# Mutational analysis of a minibinder against an Actinomadura anti-anti-sigma regulatory factor

The target was an anti-anti-sigma regulatory factor from Actinomadura, possibly a single domain of it.

Target sequence: MRTPFTTPSGISVKFSPRQTVLRLPAVFGLANYDDLRDCSRRLLDDGTPAMVLDLTGCEYCDPSTMEAILRLHIHVSEVDTPLSLRLPASGTVPRVCATTGVSRVVPVEETGADGPPTHLHGRFRR

Starting minibinder sequence: LEEILKLLEQMRDEGFNEETEVLILKILRKYREVAKDLSEEIQRKINDVLFELIDLVGDLMEEGLSEEEIARRYSEQMDEIIKKFKEIISQ

Folding the sequences together gives this model.
Amino acid sequence: MRTPFTTPSGISVKFSPRQTVLRLPAVFGLANYDDLRDCSRRLLDDGTPAMVLDLTGCEYCDPSTMEAILRLHIHVSEVDTPLSLRLPASGTVPRVCATTGVSRVVPVEETGADGPPTHLHGRFRR
Amino acid sequence: LEEILKLLEQMRDEGFNEETEVLILKILRKYREVAKDLSEEIQRKINDVLFELIDLVGDLMEEGLSEEEIARRYSEQMDEIIKKFKEIISQ
């Protein structure tokens, strides 16, 4: 079992037998982009059964970081490693993911009991 | 930044269609390539405009408006977005 660690930009990595979870800090911005790219490549090279990108603690994202998620999707597809997203129940992050097509391309895990705002919930029904 | 402006103008000129999402992603890619060279103040201003763009497209995707009303709101709001972007890059 590998020891969990945190990257310099604050991405938390935790290991389990089924998956590796990368949790983004409250702000997902350009400062995290290189860390995410480098960390995820190393984890994929070392081998993992699945990868989860956890944005549930994320309060803000630069819109351009959606491209980082799509690049990760391409890399995991190259090595046949499943990738999924955990999104906050509401707010800007799920809206940006939906509008940019990220949540259509990368499977989104269903979240627990928190209800989304009706506004945003309606936007994701398609 | 001029490449991003050209993409925004392309979005406005082509209207709301199946390629709108692709153009947004191109804009986001181009911005990411240059954003680190910009001051934090300019970055925040551009992010605000990009959120307005994303909000516009997301709203029009979900609302059950006629194609005529979608086109009218899209054209009007894209003009405003482009104006704000031009003001930011002219600094």
């Amino acid at each position: 079992m590998r020891t969990p660690f945190t990257t310099p930009s604050g991405i938390s990595v935790k290991f389990s037998p089924r998956q590796t979870v990368l949790r983004l800090p409250a702000v997902f911005g350009l400062a995290n982009y290189d860390d995410l790219r480098d960390c995820s490549r190393r984890l994929l090279d070392d081998g993992t059964p699945a990868m989860v990108l956890d944005l549930t603690g994320c309060e803000y994202c630069d819109p351009s970081t959606m491209e980082a998620i799509l690049r990760l999707h391409i890399h995991v597809s190259e090595v046949d490693t499943p990738l999924s997203l955990r999104l906050p129940a509401s707010g800007t992050v799920p809206r940006v993911c939906a509008t940019t097509g990220v949540s259509r391309v990368v499977p989104v895990e269903e979240t627990g009991a928190d209800g989304p705002p009706t506004h945003l919930h309606g936007r994701f029904r398609r | 930044l001029e490449e991003i402006l050209k993409l925004l103008e392309q979005m406005r000129d082509e209207g709301f269609n199946e390629e709108t999402e692709v153009l947004i992603l191109k804009i986001l890619r181009k911005y990411r390539e240059v954003a680190k060279d910009l001051s934090e103040e300019i970055q925040r201003k551009i992010n605000d405009v990009l959120f307005e763009l994303i909000d516009l497209v997301g709203d029009l995707m979900e609302e059950g408006l006629s194609e005529e009303e979608i086109a009218r709101r899209y054209s009007e709001q894209m003009d405003e977005i482009i104006k704000k972007f031009k003001e930011i890059i002219s600094q």

Every structure and every effect on binding described here was predicted by computation, not measured.

## The surfaces around target Glu67, Thr99 and Pro63

The first candidate combined p.Arg32Glu and p.Glu62Arg in the binder, and computed binding went down. Arg32, on helix 2, had rested against target Tyr33 and formed a salt bridge with Glu67, whereas Glu62, on helix 3, had only grazed target Leu120. The candidate could not be placed reliably on the target. A carboxylate facing Glu67 may have been repelled, although the two charge reversals were not separated. The starting design remained the parent, the best design so far.

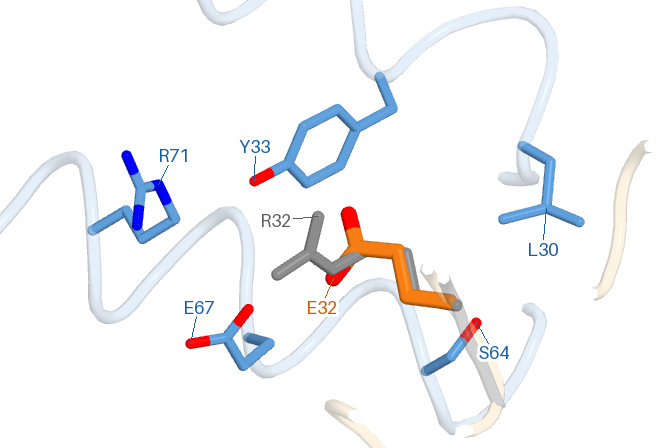
Binder p.Arg32Glu overlaid on the parent's pose, with the old side chain in gray, the new one in orange and target residues, including Tyr33, Glu67 and Arg71, in blue. Each close-up shows one of several predicted models, with close polar atoms joined by dashes; the text counts only contacts that most of the models share.

With p.Met61Gln, computed binding went up, and this candidate became the parent. Met61, on helix 3, had made no consistent contact, while the glutamine just reached target Thr99. A polar amide may have suited this edge of the interface better, but so light a contact explained little, especially as binder Glu21 lost its hydrogen bond to the backbone of target Gly101.

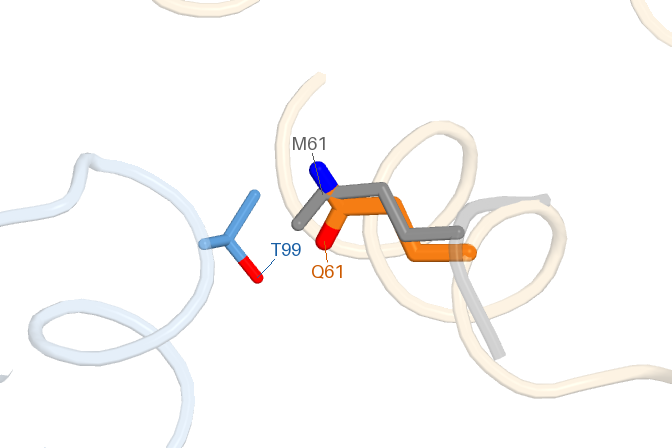
Binder p.Met61Gln beside target Thr99.

The mutation p.Phe51Ala sent computed binding sharply down and was discarded. From helix 3, the phenyl ring had lain against target Tyr60, Pro63, Thr92 and Val96. With only a methyl group left, no dependable binding mode emerged, suggesting that filling this largely nonpolar patch helped anchor the binder.

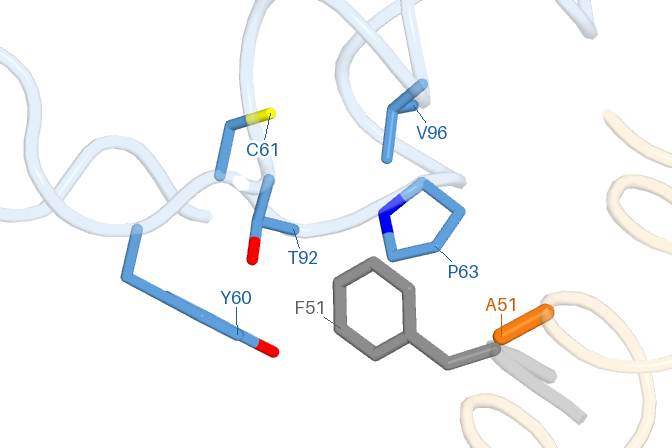
Binder p.Phe51Ala among target Tyr60, Pro63, Thr92 and Val96.

Computed binding rose with p.Ile24Phe and p.Asp59Pro, and both were carried forward. On helix 2, Ile24 had merely brushed target Thr99 and Thr100, whereas the larger phenylalanine settled against them. Pro59 gave up the aspartate's salt bridge with target Arg95, and binder Glu21 regained its hydrogen bond to Gly101. Fuller coverage of the threonines plausibly outweighed the lost charge pair, though neither mutation was tested alone.

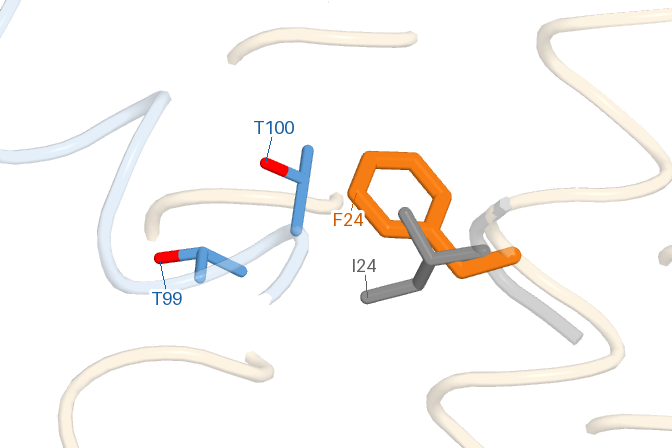
Binder p.Ile24Phe beside target Thr99 and Thr100.

Pairing p.Val57Ala with p.Glu62Asp lowered computed binding, so the parent was retained. Val57, on helix 3, had leaned on target Thr99, which alanine no longer reached. Neither acid at binder position 62 engaged the target consistently, making the lost valine contact the likelier cause.

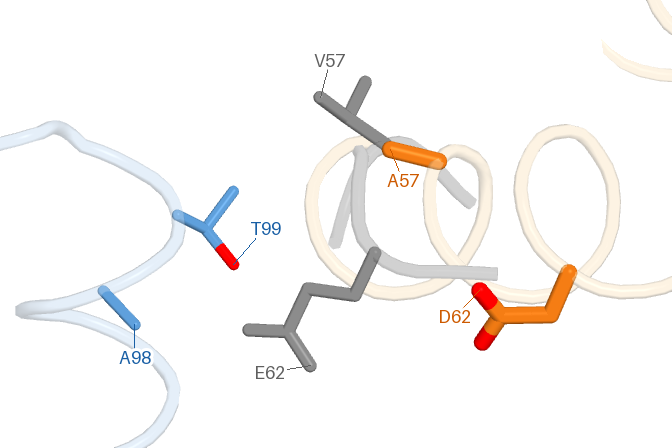
Binder p.Val57Ala and p.Glu62Asp, with target Ala98 and Thr99.

A candidate carrying p.Phe51Met and p.Gln61Glu showed a large fall in computed binding and was set aside. Methionine preserved the contacts with target Pro63, Thr92 and Val96, but not Tyr60. In the parent, Gln61 had formed a hydrogen bond to the backbone of target Thr99; glutamate, which lacks the amide's donor group, did not. Binder Glu21 also came away from Thr100 and Gly101. Either mutation could have contributed.

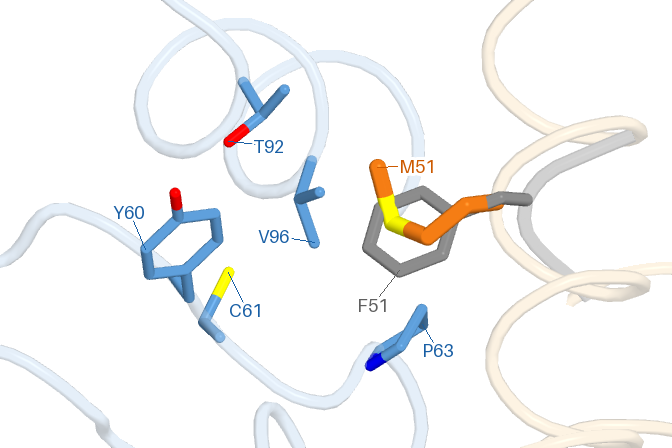
Binder p.Phe51Met among target Tyr60, Pro63, Thr92 and Val96.

## The region of target Tyr33 and Pro63

Introducing p.Arg32Trp with p.Leu50Arg drove computed binding far down, and neither was kept. Arg32 had lain against target Tyr33 and hydrogen-bonded to it, while Leu50, on helix 3, had covered Pro63. The modelled complex became too uncertain to interpret. A rigid indole may have crowded the interface, or a charged arginine may have been a poor partner for the proline ring.

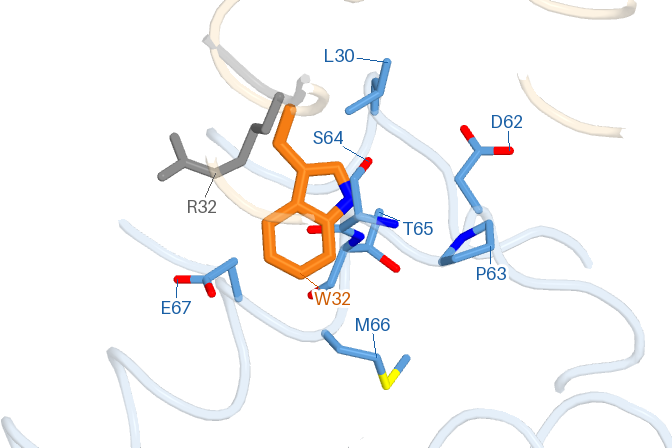
Binder p.Arg32Trp overlaid on the parent's pose, near target Leu30, Ser64 and Glu67.

The single mutation p.Arg32Ser raised computed binding and defined the next parent. Serine still touched target Tyr33, without the hydrogen bond, and removed a positive charge from beside target Arg71. Binder Ala35 gained contact with target Leu30, while Phe24 lost contact with Thr99. A small, neutral side chain may have let helix 2 sit more comfortably, a reading consistent with the earlier glutamate and tryptophan candidates.

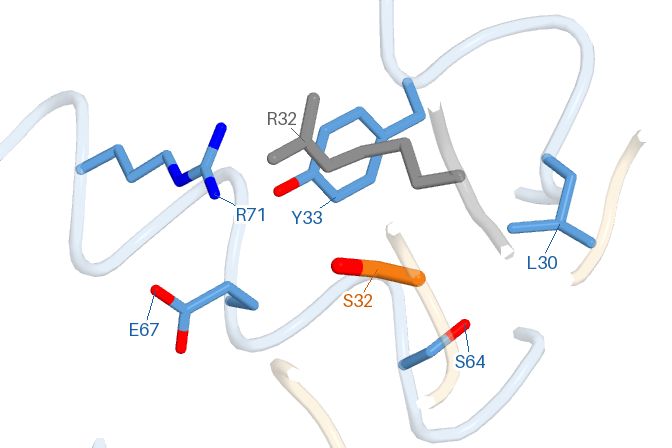
Binder p.Arg32Ser with target Leu30, Tyr33, Glu67 and Arg71.

## The region from target Leu70 to Arg104

For p.Leu25Phe combined with p.Ile54Val, computed binding dropped steeply, leaving the parent in place. Leu25, on helix 2, had contacted target Leu70 and Thr100; phenylalanine contacted Glu67 and Leu70. On helix 3, Ile54 had spanned target Pro63, Val96 and Thr99, but valine, one carbon smaller, retained only Thr99. Thinner nonpolar packing was a plausible cause, although this candidate could not apportion the loss.

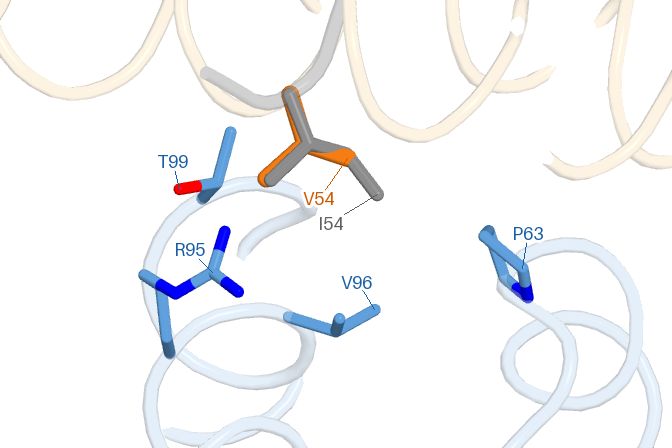
Binder p.Ile54Val with target Pro63, Val96 and Thr99.

Together, p.Glu21Leu and p.Gly58Glu increased computed binding, and both entered the parent. On helix 2, Leu21 kept the contact with target Thr100 but surrendered the hydrogen bond to Gly101 and a salt bridge with Arg104. On helix 3, where Gly58 had scarcely met target Thr99, glutamate lay along Arg95 and formed a salt bridge with it. Binder Ile54 lost contact with Pro63 and Val96. The new charge pair may have helped, as may replacing a helix-weakening glycine, but the contributions were not isolated.

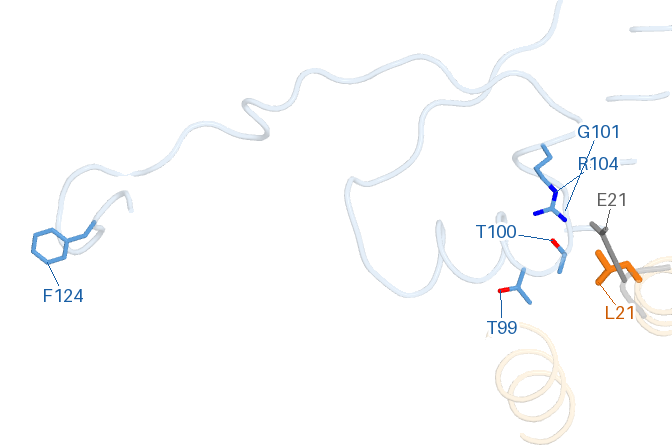
Binder p.Glu21Leu near target Thr100, Gly101 and Arg104.

## The region of target Pro63, Ser64 and Glu67

Computed binding fell markedly with p.Leu28Tyr and p.Phe51Ile, and the pair was dropped. Leu28, on helix 2, had fitted against target Pro63 and Ser64, while Phe51 had met Pro63 and its own neighboring patch. No trustworthy arrangement was found for the candidate. Tyrosine may have been too bulky for the first site, and branched isoleucine may have covered the second poorly.

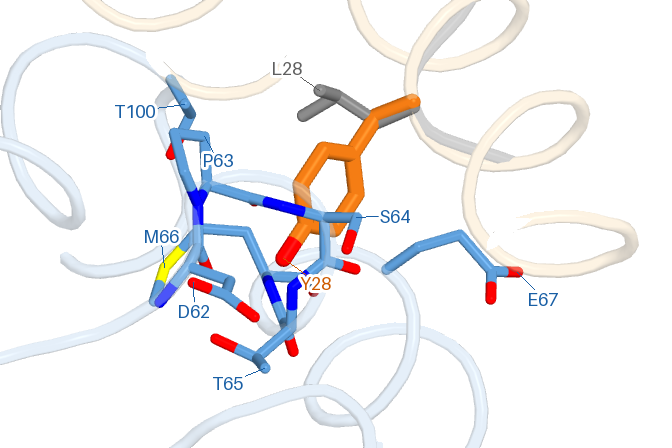
Binder p.Leu28Tyr overlaid on the parent's pose, near target Pro63, Ser64, Met66 and Glu67.

The mutations p.Arg29Lys and p.Leu50Thr left computed binding essentially unchanged and were not adopted. On helix 2, lysine remained against target Glu67 but lost the arginine's salt bridge, along with its unfavorable closeness to Arg71. Threonine still touched target Pro63. Elsewhere, binder Tyr31 reached Ser64, Asn47 hydrogen-bonded to Tyr60, and Ile54 returned to Pro63, so gains and losses may have cancelled.

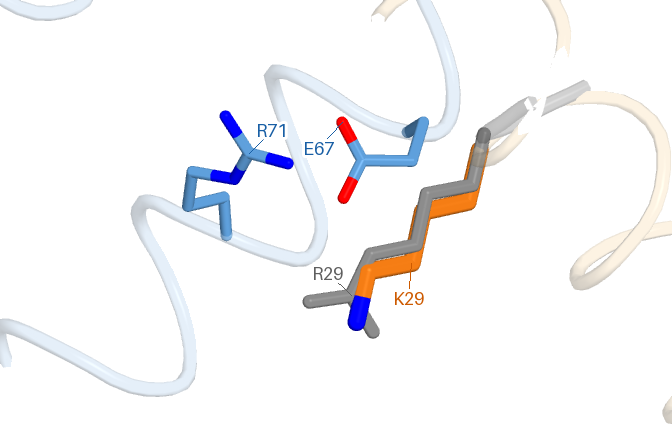
Binder p.Arg29Lys beside target Glu67 and Arg71.

On its own, p.Leu25Phe made no appreciable difference to computed binding, and the parent stood. Leucine had touched only target Leu70 in this parent, whereas the ring also reached Met66, Glu67, Thr100 and Val102. Binder Leu28 gained Glu67 and Tyr31 gained Leu30, but Phe51 lost Val96. Broader contact therefore did not guarantee a predicted gain. The result also cast suspicion on p.Ile54Val in the earlier pairing, although the parents differed.

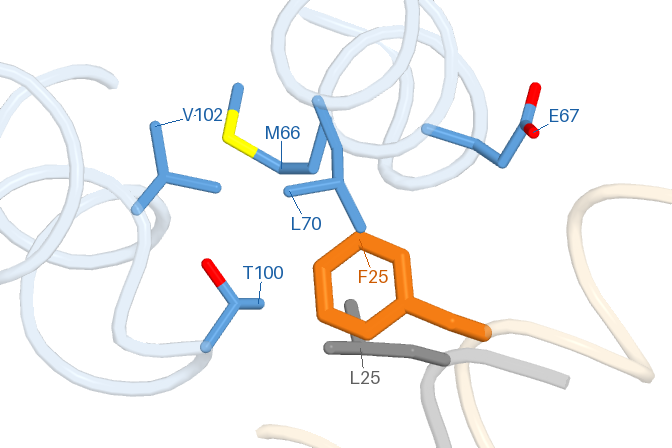
Binder p.Leu25Phe among target Met66, Glu67, Leu70, Thr100 and Val102.

When p.Leu28Phe was combined with p.Ala35Ser, computed binding went down substantially, and neither was retained. Leu28 had lain against target Pro63 and Ser64, and Ala35, farther along helix 2, against Leu30. The binder's position could no longer be established. As with tyrosine, an aromatic ring at position 28 may have lacked room, though serine also brought polarity to a nonpolar contact.

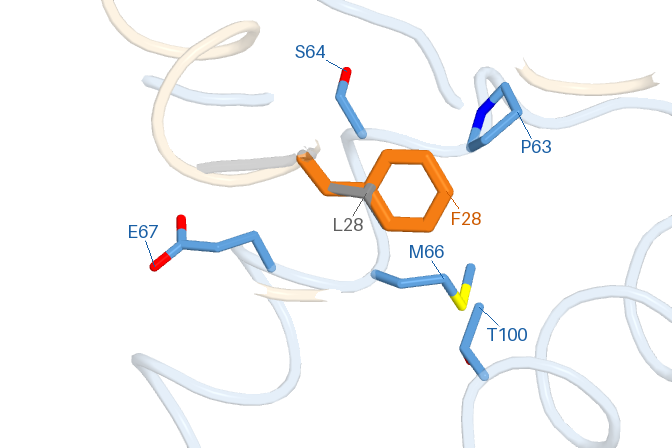
Binder p.Leu28Phe overlaid on the parent's pose, near target Pro63, Ser64, Met66 and Glu67.

## The region of target Tyr60, Pro63 and Val96

Computed binding held level with p.Phe51Tyr, which was not carried forward. Tyrosine preserved the contacts with target Tyr60, Pro63, Thr92 and Val96 and added a hydrogen bond to the backbone of Cys61. The ring appeared to be what mattered, with the new bond perhaps only repaying the cost of removing water from the hydroxyl.

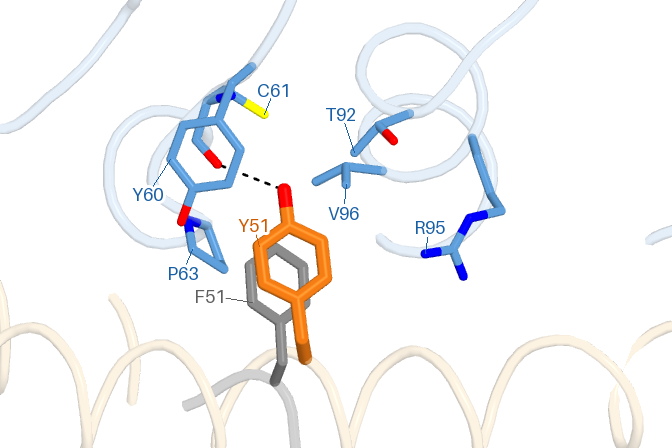
Binder p.Phe51Tyr with target Tyr60, Cys61, Pro63, Thr92 and Val96.

The combination of p.Leu28Ile and p.Ala35Ser reduced computed binding, so the parent was kept. Isoleucine touched target Ser64 but not Pro63, while Ser35 maintained the contact with Leu30. Binder Tyr31 gained Ser64 and Ile54 gained Val96, but Leu21 lost Thr100. Since this serine had also accompanied p.Leu28Phe, the milder decline suggested that isoleucine was less disruptive than a ring, though its branching near the backbone may have fitted less well than leucine's shape.

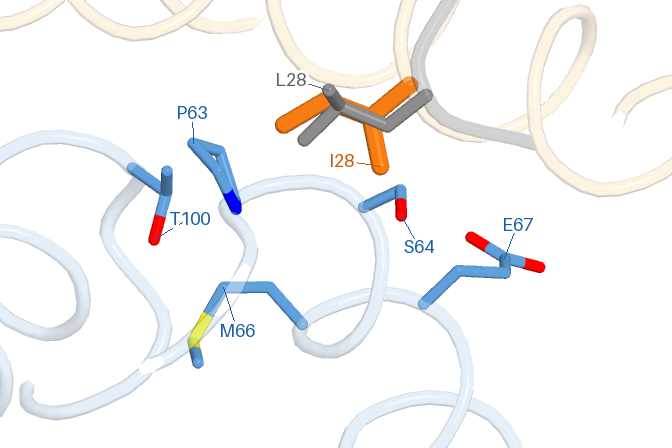
Binder p.Leu28Ile near target Pro63, Ser64, Met66 and Glu67.

A large decrease in computed binding followed p.Phe51Asn and p.Glu58Asp, and both were abandoned. Phe51 had covered the patch around target Pro63 and Val96, and Glu58 had paired with Arg95. No convincing complex was obtained. Small, polar asparagine probably left the patch unfilled, as alanine had, and the shorter aspartate may have struggled to reach Arg95.

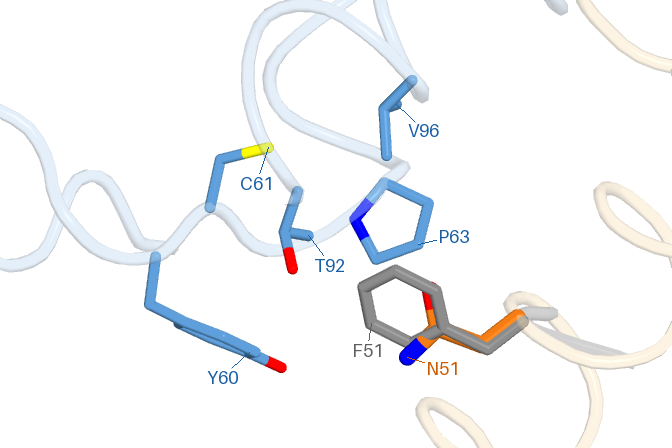
Binder p.Phe51Asn overlaid on the parent's pose, among target Tyr60, Pro63, Thr92 and Val96.

With p.Leu25Phe and p.Phe51Trp, computed binding went up, and the candidate replaced the parent. Phe25 again extended from target Leu70 to Met66, Glu67, Thr100 and Val102. Trp51 retained Pro63, Thr92 and Val96 and exchanged Tyr60 for Asp62. Binder Leu28 shifted from Ser64 to Glu67, Tyr31 met Leu30, Ile54 regained Pro63, and Asn47 lost its hydrogen bond to Asp62. Because p.Leu25Phe alone had been neutral in the same parent, the gain pointed to the broader indole, either by itself or in concert with Phe25.

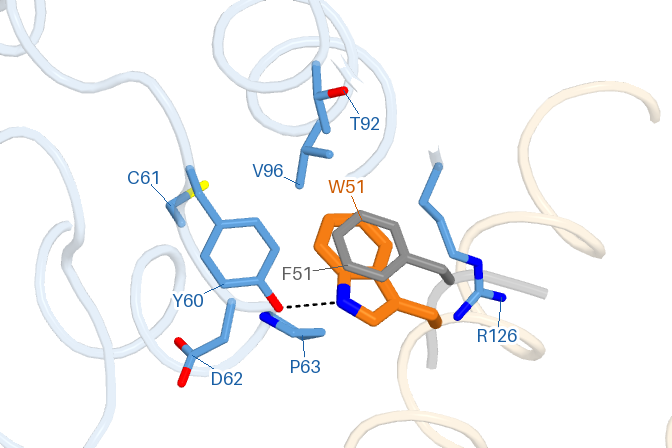
Binder p.Phe51Trp with target Tyr60, Asp62, Pro63, Thr92 and Val96.

## Binder helix 4

The mutation p.Lys83Glu left computed binding about where it was, and the parent was retained. Neither lysine nor glutamate at this helix 4 position made lasting contact with the target, which probably explained the indifference to charge.

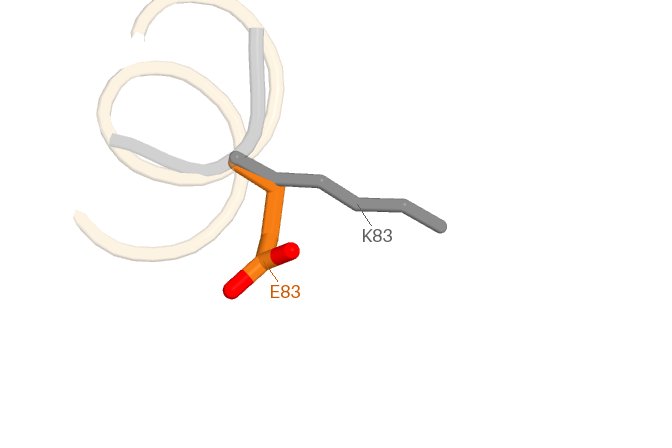
Binder p.Lys83Glu, with no target residue close enough to be drawn.

## The interface as a whole

The best design carried p.Glu21Leu, p.Ile24Phe, p.Leu25Phe, p.Arg32Ser, p.Phe51Trp, p.Gly58Glu, p.Asp59Pro and p.Met61Gln. Its computed binding was far above that of the starting design, and its interface was predicted with confidence.

Final minibinder sequence: LEEILKLLEQMRDEGFNEETLVLFFKILRKYSEVAKDLSEEIQRKINDVLWELIDLVEPLQEEGLSEEEIARRYSEQMDEIIKKFKEIISQ

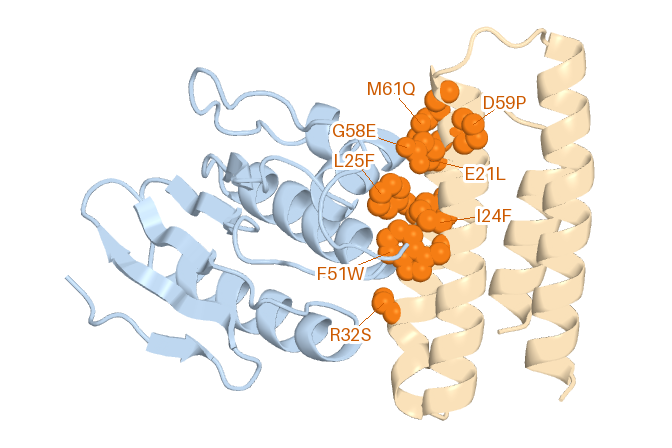
The whole final complex, with the target in pale blue, the binder in pale orange and the side chains that differ from the start as orange spheres.

The predictions favored a largely nonpolar interface carried by binder helices 2 and 3. The clearest requirement was an aromatic side chain at position 51, over target Pro63, Thr92 and Val96, with tryptophan alongside Phe25 performing best. Around it, the favored designs kept Leu28 and Ile54 against target Pro63 and Val57 against Thr99. Position 25 accepted leucine or phenylalanine near target Leu70, and position 32 favored small, neutral serine beside Tyr33. At the edges, binder Glu58 paired with target Arg95, Lys36 paired with Asp34, and Gln61 hydrogen-bonded to the Thr99 backbone, although the two salt bridges were not tested in isolation.

The predictions argued most directly against removing the ring at position 51. With less certainty, because the evidence came from paired mutations, they also disfavored aromatic or β-branched residues at 28, acidic or bulky aromatic residues at 32, and shorter side chains at 54 and 57.